The binder covers a face of its target, a bacterial YCII-related domain-containing protein, where a helical stretch lies beside strands. The surface mixes aromatic and aliphatic side chains with glutamates and lysines, and the binder, a 73-residue minibinder, meets it with its first helix and second strand. All structures and binding outcomes here are computed predictions, with no experiment behind them.

Target sequence: MAKEIILYNLRADVKEEDYVKWCASYKGPLLLSLPGAKSFTLVKMMGGITGNGQKGTSPGPTGSPYQFIGIMDTTGLEEWGKAHETKAFKEEFFPQWFSKWVADFYVLGGVEVYYGEKK

Starting binder sequence: KKKKKKKRKIFIISLIFSNKLGKVFEFTFRFTKEAKARVFSLIKVIIDYFEKESKKSPDLQYIVEASLRIEYQ

Every substitution is made in the binder, and each trial starts from and is compared with the best design so far, called the template.

The first trial is Asp48Trp, at a helix position where the aspartate forms a salt bridge with the target's Lys90. The model predicts improved binding, and the variant becomes the template. The tryptophan lies against target Lys90 and Glu91, while binder Arg38 gains contact with target Trp80 and binder Ser41 settles against target Glu85. Lysine and glutamate have hydrocarbon stems, and covering them with a broad ring may be worth more than an ion pair that competes with water.

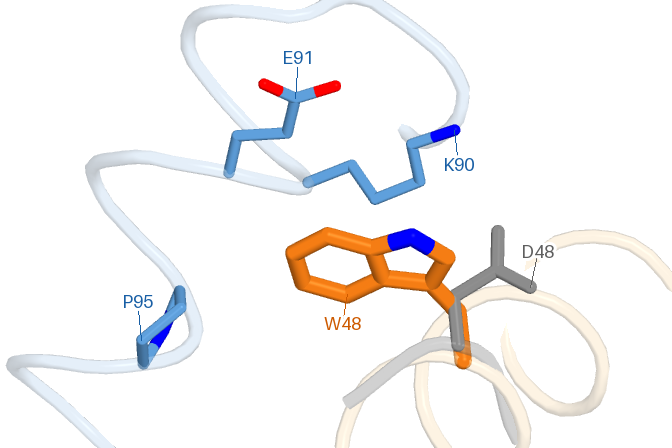
Asp48Trp, with the old side chain in gray, the new one in orange, and target Lys90, Glu91 and Pro95 in blue. These views use one predicted model apiece and draw its polar contacts as dashes; the discussion ignores those that don't recur across predictions.

Phe25Met changes a ring on the second strand that rests on the target's Phe98. Predicted affinity stands below that of the template, so the phenylalanine stays. The variant cannot be placed on the target with confidence, which leaves no new contacts to inspect. Methionine is hydrophobic but flexible, and may be a poor stand-in for a flat ring against an aromatic partner.

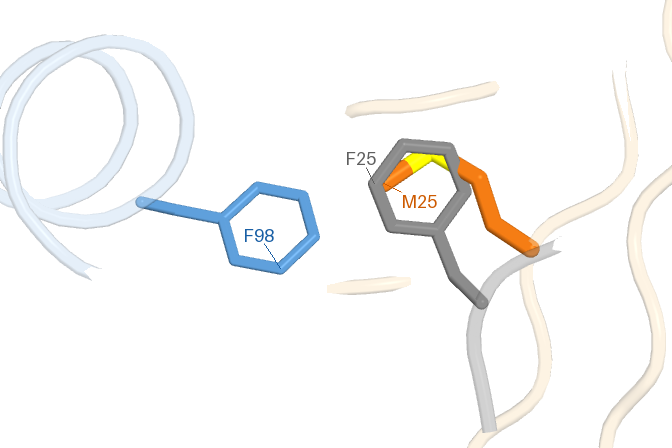
Phe25Met beside target Phe98.

Phe50Val alters another neighbor of the target's Phe98, this one on the binder's helix. The variant is expected to associate less readily than the template and is dropped. Its bound arrangement is uncertain, but a plausible reading is that valine is too short to reach the target's ring.

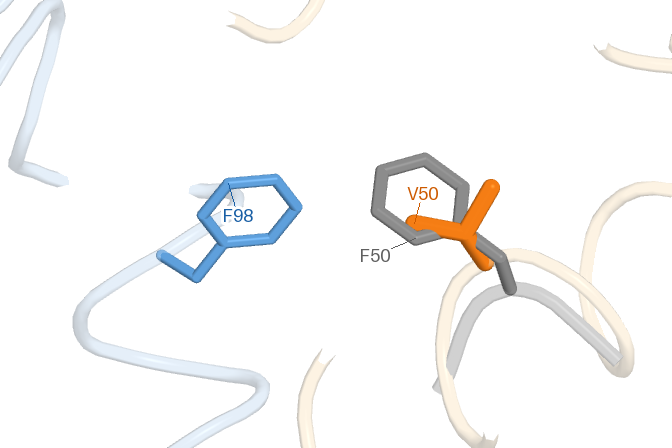
Phe50Val with target Phe98.

Val45Glu puts a charge in the middle of the helix, where the valine sits against target His84, Lys90 and Phe94. By the prediction, it probably impairs binding severely, and the template is unchanged. No reliable complex emerges. Although Lys90 could in principle pair with a glutamate, the cost of stripping water from a carboxylate next to Phe94 likely dominates.

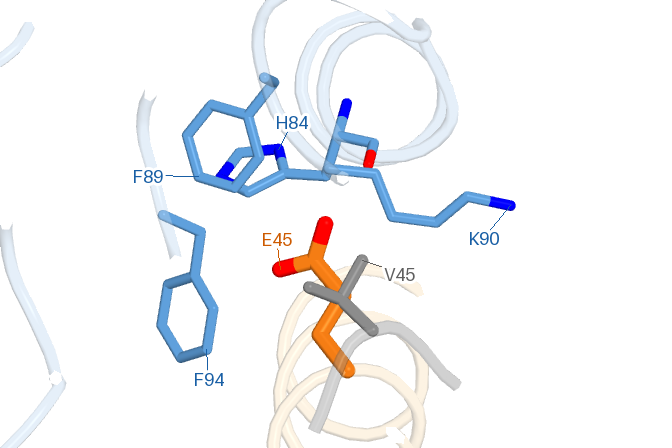
Val45Glu among target His84, Phe89, Lys90 and Phe94.

Phe25Tyr adds a hydroxyl to the strand ring that touches target Phe98. It would seem to leave computed affinity about where it was, and it is not carried forward. The tyrosine keeps the contact with Phe98. Set beside the methionine result, this suggests that the aromatic ring is what counts here and that the hydroxyl is merely tolerated.

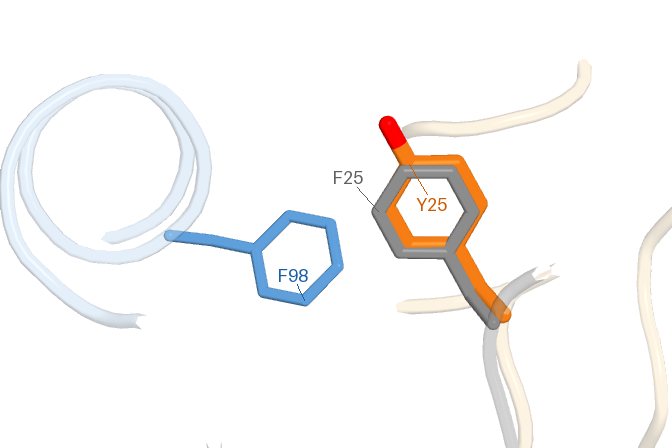
Phe25Tyr next to target Phe98.

Phe27Gln + Arg38Lys changes strand and helix together. Binder Phe27 touches target Phe98 and Phe105, while binder Arg38 forms a salt bridge with target Glu4, lies along Leu77, Trp80, Gly81 and His84, and hydrogen-bonds to that histidine. The model returns greatly impaired binding, and neither substitution is kept. There is no trustworthy structure to examine. Losing a ring on the strand, losing arginine's broad hydrogen-bonding head, or both could be responsible, and the trial cannot separate them.

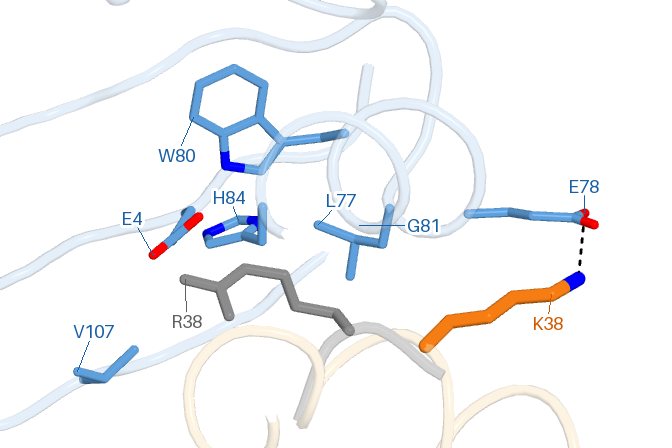
Arg38Lys, with target residues including Glu4, Leu77, Trp80 and His84.

Phe25Val + Ile46Glu replaces the strand contact with target Phe98 and a helix contact with target Phe94. Predicted affinity falls far below the template's, so the pair is discarded. Again the binder's placement is unresolved. One substitution removes a ring and the other brings a charge up to a nonpolar side chain, so either could plausibly disrupt the covering of these phenylalanines.

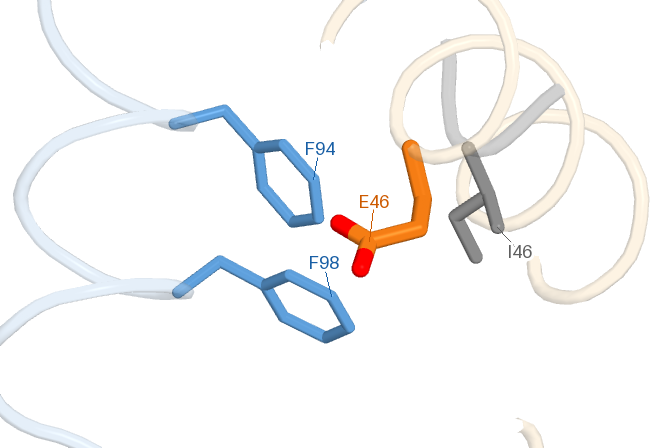
Ile46Glu near target Phe94 and Phe98.

Arg38Trp + Leu68Glu exchanges the helix arginine, with its salt bridge to target Glu4 and its contacts from Leu77 to His84, along with a third-strand leucine that has no lasting contact with the target. This variant is predicted to associate far more readily, and both substitutions enter the template. Trp38 hydrogen-bonds to target Glu4 and lies against that residue, Leu77, and the strand segment Val107, Leu108 and Gly109. Binder Glu68 finds no steady partner, and binder Leu42 and Ile46 lose touch with target Val107 and Phe94, respectively. The contacts point to the indole, which offers a wide nonpolar face and a hydrogen-bond donor, though this trial alone cannot assign the credit.

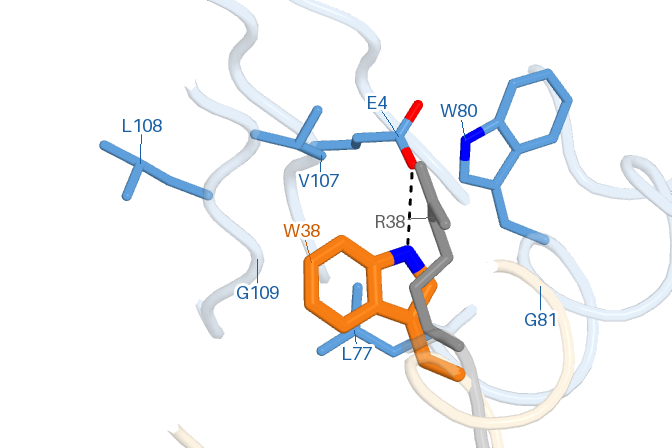
Arg38Trp, with target residues including Glu4, Leu77, Val107, Leu108 and Gly109.

Ser41Trp enlarges a small helix residue that fits against target Gly81 and Glu85 and hydrogen-bonds to the latter. It probably impairs binding, going by the model, and the serine is retained. The tryptophan touches target Gly81, Lys82 and Glu85, but the hydrogen bond is gone, as is a salt bridge from binder Lys44 to Glu85. The added bulk apparently does not repay the lost polar interactions.

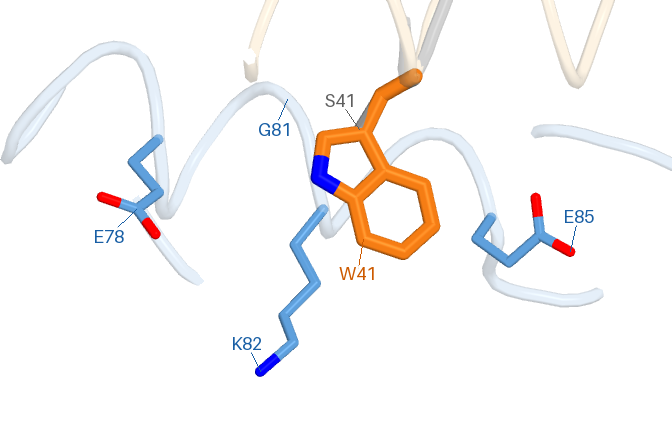
Ser41Trp alongside target Glu78, Gly81, Lys82 and Glu85.

Leu42Glu places an acid where the helix leucine leans on the target's His84. It would seem to leave predicted affinity lower, so the template stands. The glutamate still touches His84 and even hydrogen-bonds to it, but it also comes close to target Glu4. Repulsion between the carboxylates likely outweighs the new bond.

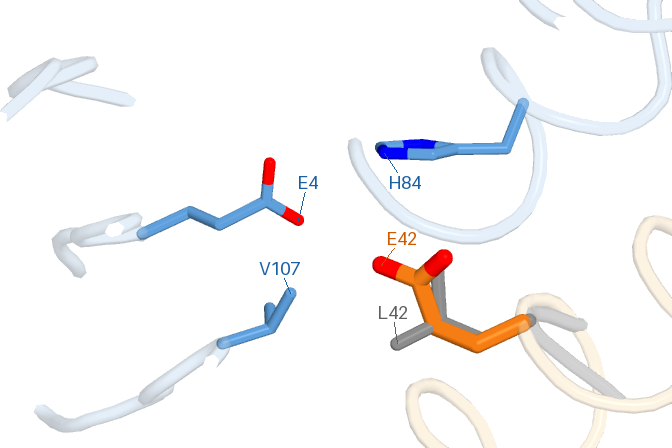
Leu42Glu with target Glu4, His84 and Val107.

Trp38Asn swaps the indole that spans target Glu4, Leu77 and Val107 through Gly109 for a small amide. The calculation gives impaired binding, and the tryptophan stays. Asparagine preserves the hydrogen bond to Glu4 and the contact with Leu77 but misses the segment from Val107 to Gly109. Binder Ser41 also shifts its hydrogen bonding from target Glu85 to His84 and the backbone of Gly81. A bond to Glu4 therefore appears insufficient without the ring's packing.

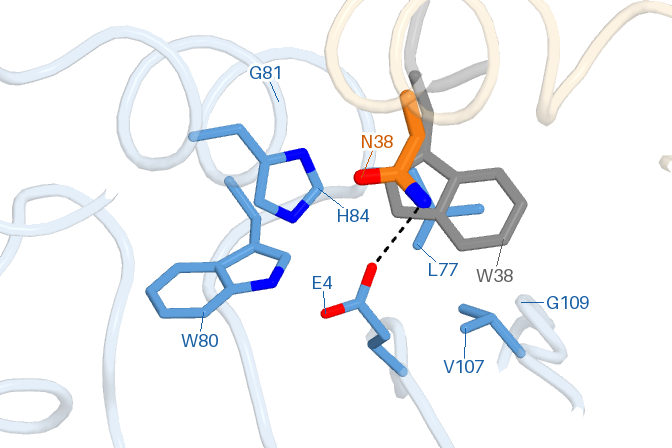
Trp38Asn, with target residues including Glu4, Leu77, Val107 and Gly109.

Val45Asn tries a neutral polar residue in the valine's place against target His84, Lys90 and Phe94. Computed affinity stands below the template's, and the variant is set aside. The asparagine hydrogen-bonds to the backbone of target His84 and touches His84, Phe89 and Lys90, but leaves Phe94. Binder Phe25 and Ala37 lose target Phe98 and Glu78, respectively, and binder Ser41 trades its bond to Glu85 for one to His84. Together with the glutamate result, this suggests that position 45 needs a nonpolar side chain to seat the helix.

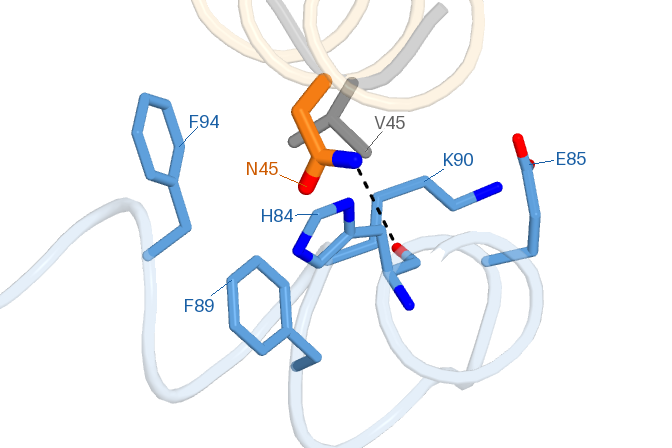
Val45Asn amid target His84, Glu85, Phe89, Lys90 and Phe94.

Trp38Lys puts a positive charge where the indole hydrogen-bonds to target Glu4 and covers Leu77 and Val107 through Gly109. The variant is expected to associate far less readily and is not kept. Lysine makes a salt bridge with Glu4 and runs along target Leu77, Trp80, Gly81 and His84, leaving the Val107 segment behind. Charge pairing seems a poor exchange for the ring's contact with that strand.

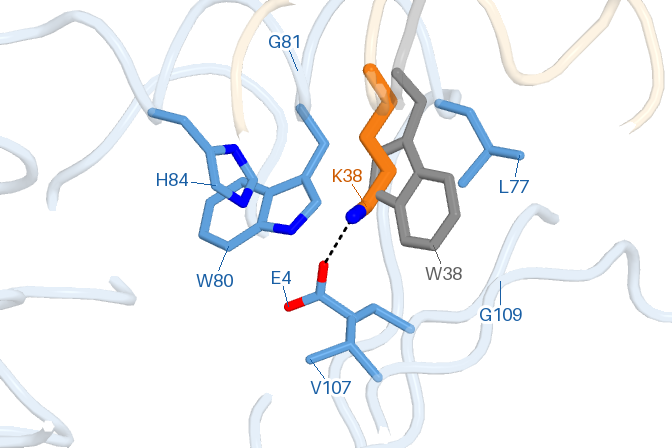
Trp38Lys, with target residues including Glu4, Leu77, Trp80 and His84.

Phe27Lys replaces the strand ring that touches target Phe98 and Phe105. It probably makes little difference to modelled binding, and the template keeps its phenylalanine. The lysine still lies against target Phe105, hydrogen-bonds to its backbone and forms a salt bridge with target Asp104, while binder Phe25 picks up contact with Phe105. These gains may offset the loss of Phe98 contact at position 27, so a ring does not look essential here.

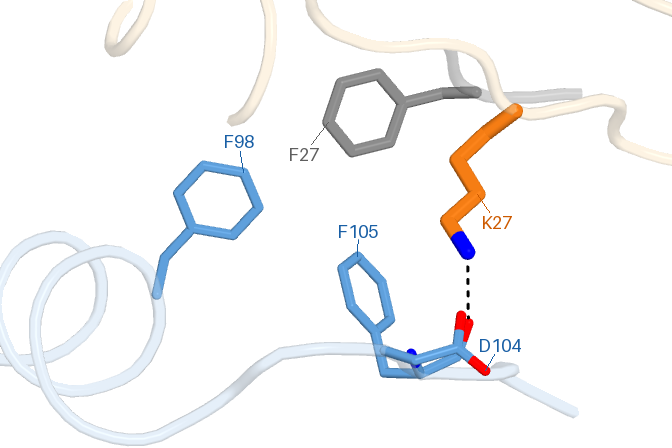
Phe27Lys beside target Phe98, Asp104 and Phe105.

Trp38Val leaves a small hydrophobic group in place of the indole that reaches target Glu4, Leu77 and Val107 through Gly109. It would seem to leave predicted affinity much lower, and the template holds. Valine touches target Leu77, Trp80 and Gly81 but reaches neither Glu4 nor the Val107 segment. Binder Ile46 regains target Phe94, and binder Ser41 again turns from Glu85 toward Gly81 and His84. Hydrophobicity without reach is apparently not enough.

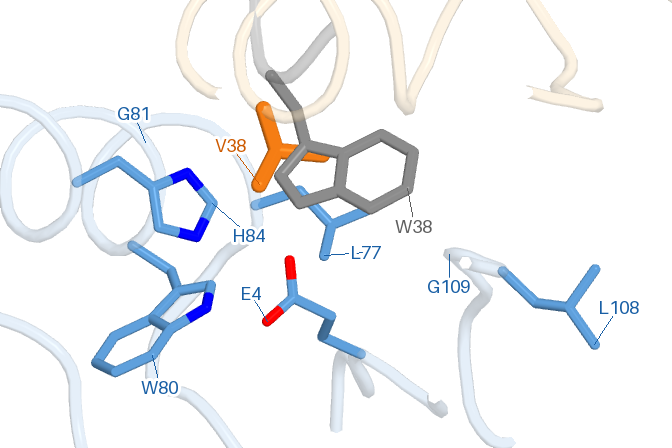
Trp38Val, with target residues including Glu4, Leu77, Trp80 and Gly81.

Tyr49Val shortens a helix residue that lies across target Phe94, Pro95 and Phe98. The model reports impaired binding, so the tyrosine remains. Valine keeps only the contact with Phe94. The likely reason for the decline is that it takes a large side chain to bridge this nonpolar patch.

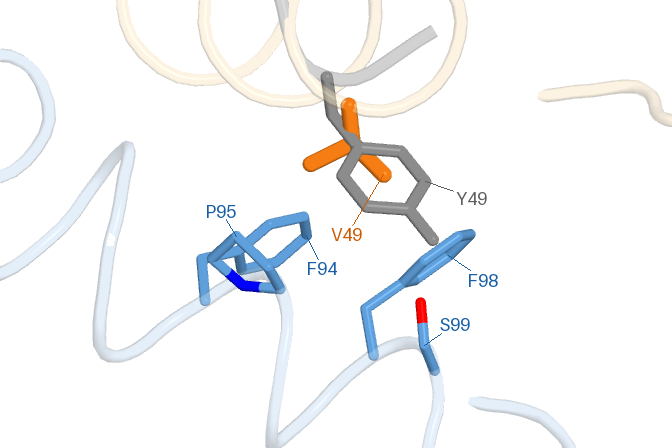
Tyr49Val facing target Phe94, Pro95, Phe98 and Ser99.

Trp38Arg restores the starting residue in place of the indole on target Glu4, Leu77 and Val107 through Gly109, with binder Glu68 still present. Predicted affinity stands far below the template's, and the tryptophan is kept. Arginine recovers the salt bridge to Glu4 and touches target Leu77 and Gly81, and binder Ser41 gains a hydrogen bond to the Gly81 backbone, but the Val107 segment is lost. This reversal isolates position 38, indicating that the tryptophan accounts for much of the gain from Arg38Trp + Leu68Glu.

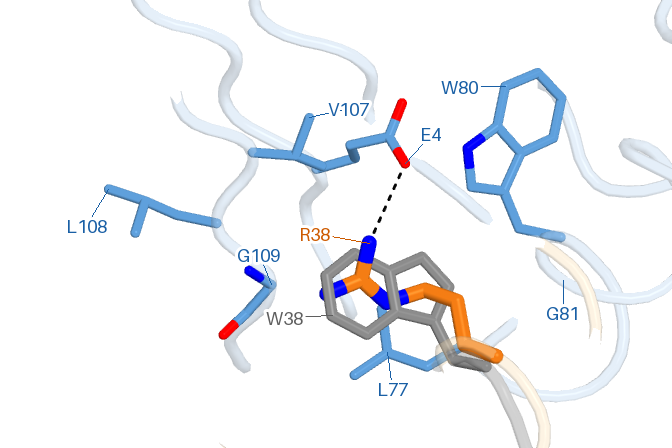
Trp38Arg, with target residues including Glu4, Leu77, Gly81 and Val107.

Ala35Gly removes a methyl group from a helix position that makes no persistent contact with the target. The variant is predicted to associate more readily, and it becomes the template. The glycine has no steady partner either, so the contacts do not explain the result. Added backbone freedom about a turn from binder Trp38 might help that ring settle, but this is conjecture.

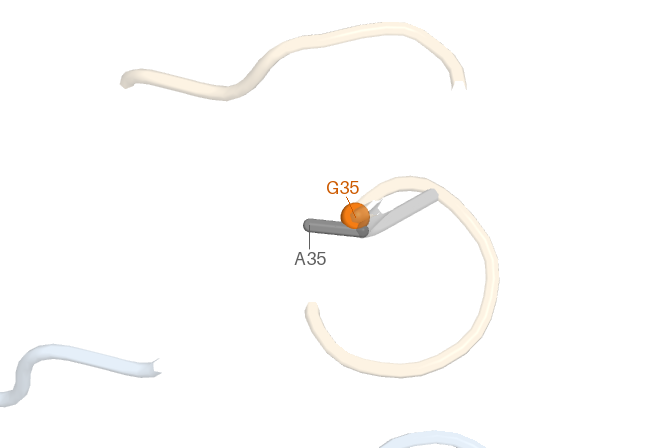
Ala35Gly, with no target residue near enough to be drawn.

The best design overall carries Ala35Gly + Arg38Trp + Asp48Trp + Leu68Glu. Its predicted binding is far better than that of the starting design, and its interface is modelled with confidence.

Final binder sequence: KKKKKKKRKIFIISLIFSNKLGKVFEFTFRFTKEGKAWVFSLIKVIIWYFEKESKKSPDLQYIVEASERIEYQ

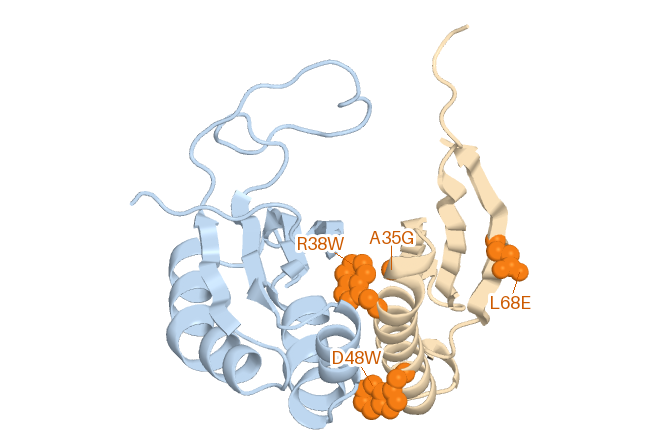
The whole final complex, with the target in pale blue, the binder in pale orange, and the side chains that differ from the start as orange spheres.

Against this target, the predictions favor a binder helix with a tryptophan toward each end of its contact face. The clearest preference is at position 38, where the indole both hydrogen-bonds to target Glu4 and covers Leu77 and Val107 through Gly109, a combination that asparagine, valine, lysine and arginine all fail to reproduce. At position 48, tryptophan against target Lys90 and Glu91 is preferred to an aspartate salt bridge. Between them, the favored residues are a small hydrogen-bonding serine at 41, which leaves binder Lys44 paired with target Glu85, and nonpolar leucine and valine at 42 and 45 against target His84.

Over the target's Phe94, Pro95 and Phe98, the predictions favor aromatic rings at binder positions 25, 49 and 50, with phenylalanine and tyrosine about equal at 25. Position 27 accepts either phenylalanine or a lysine that reaches target Asp104. Glycine is favored at 35 for reasons the contacts leave open, and Glu68 is carried along with no demonstrated benefit of its own. The changes to avoid are bulk at 41, an acid at 42 near target Glu4, polar or charged residues at 45, and the loss of a ring at 25, 38, 49 or 50. On this surface, a new hydrogen bond or salt bridge is seldom predicted to make up for lost nonpolar packing.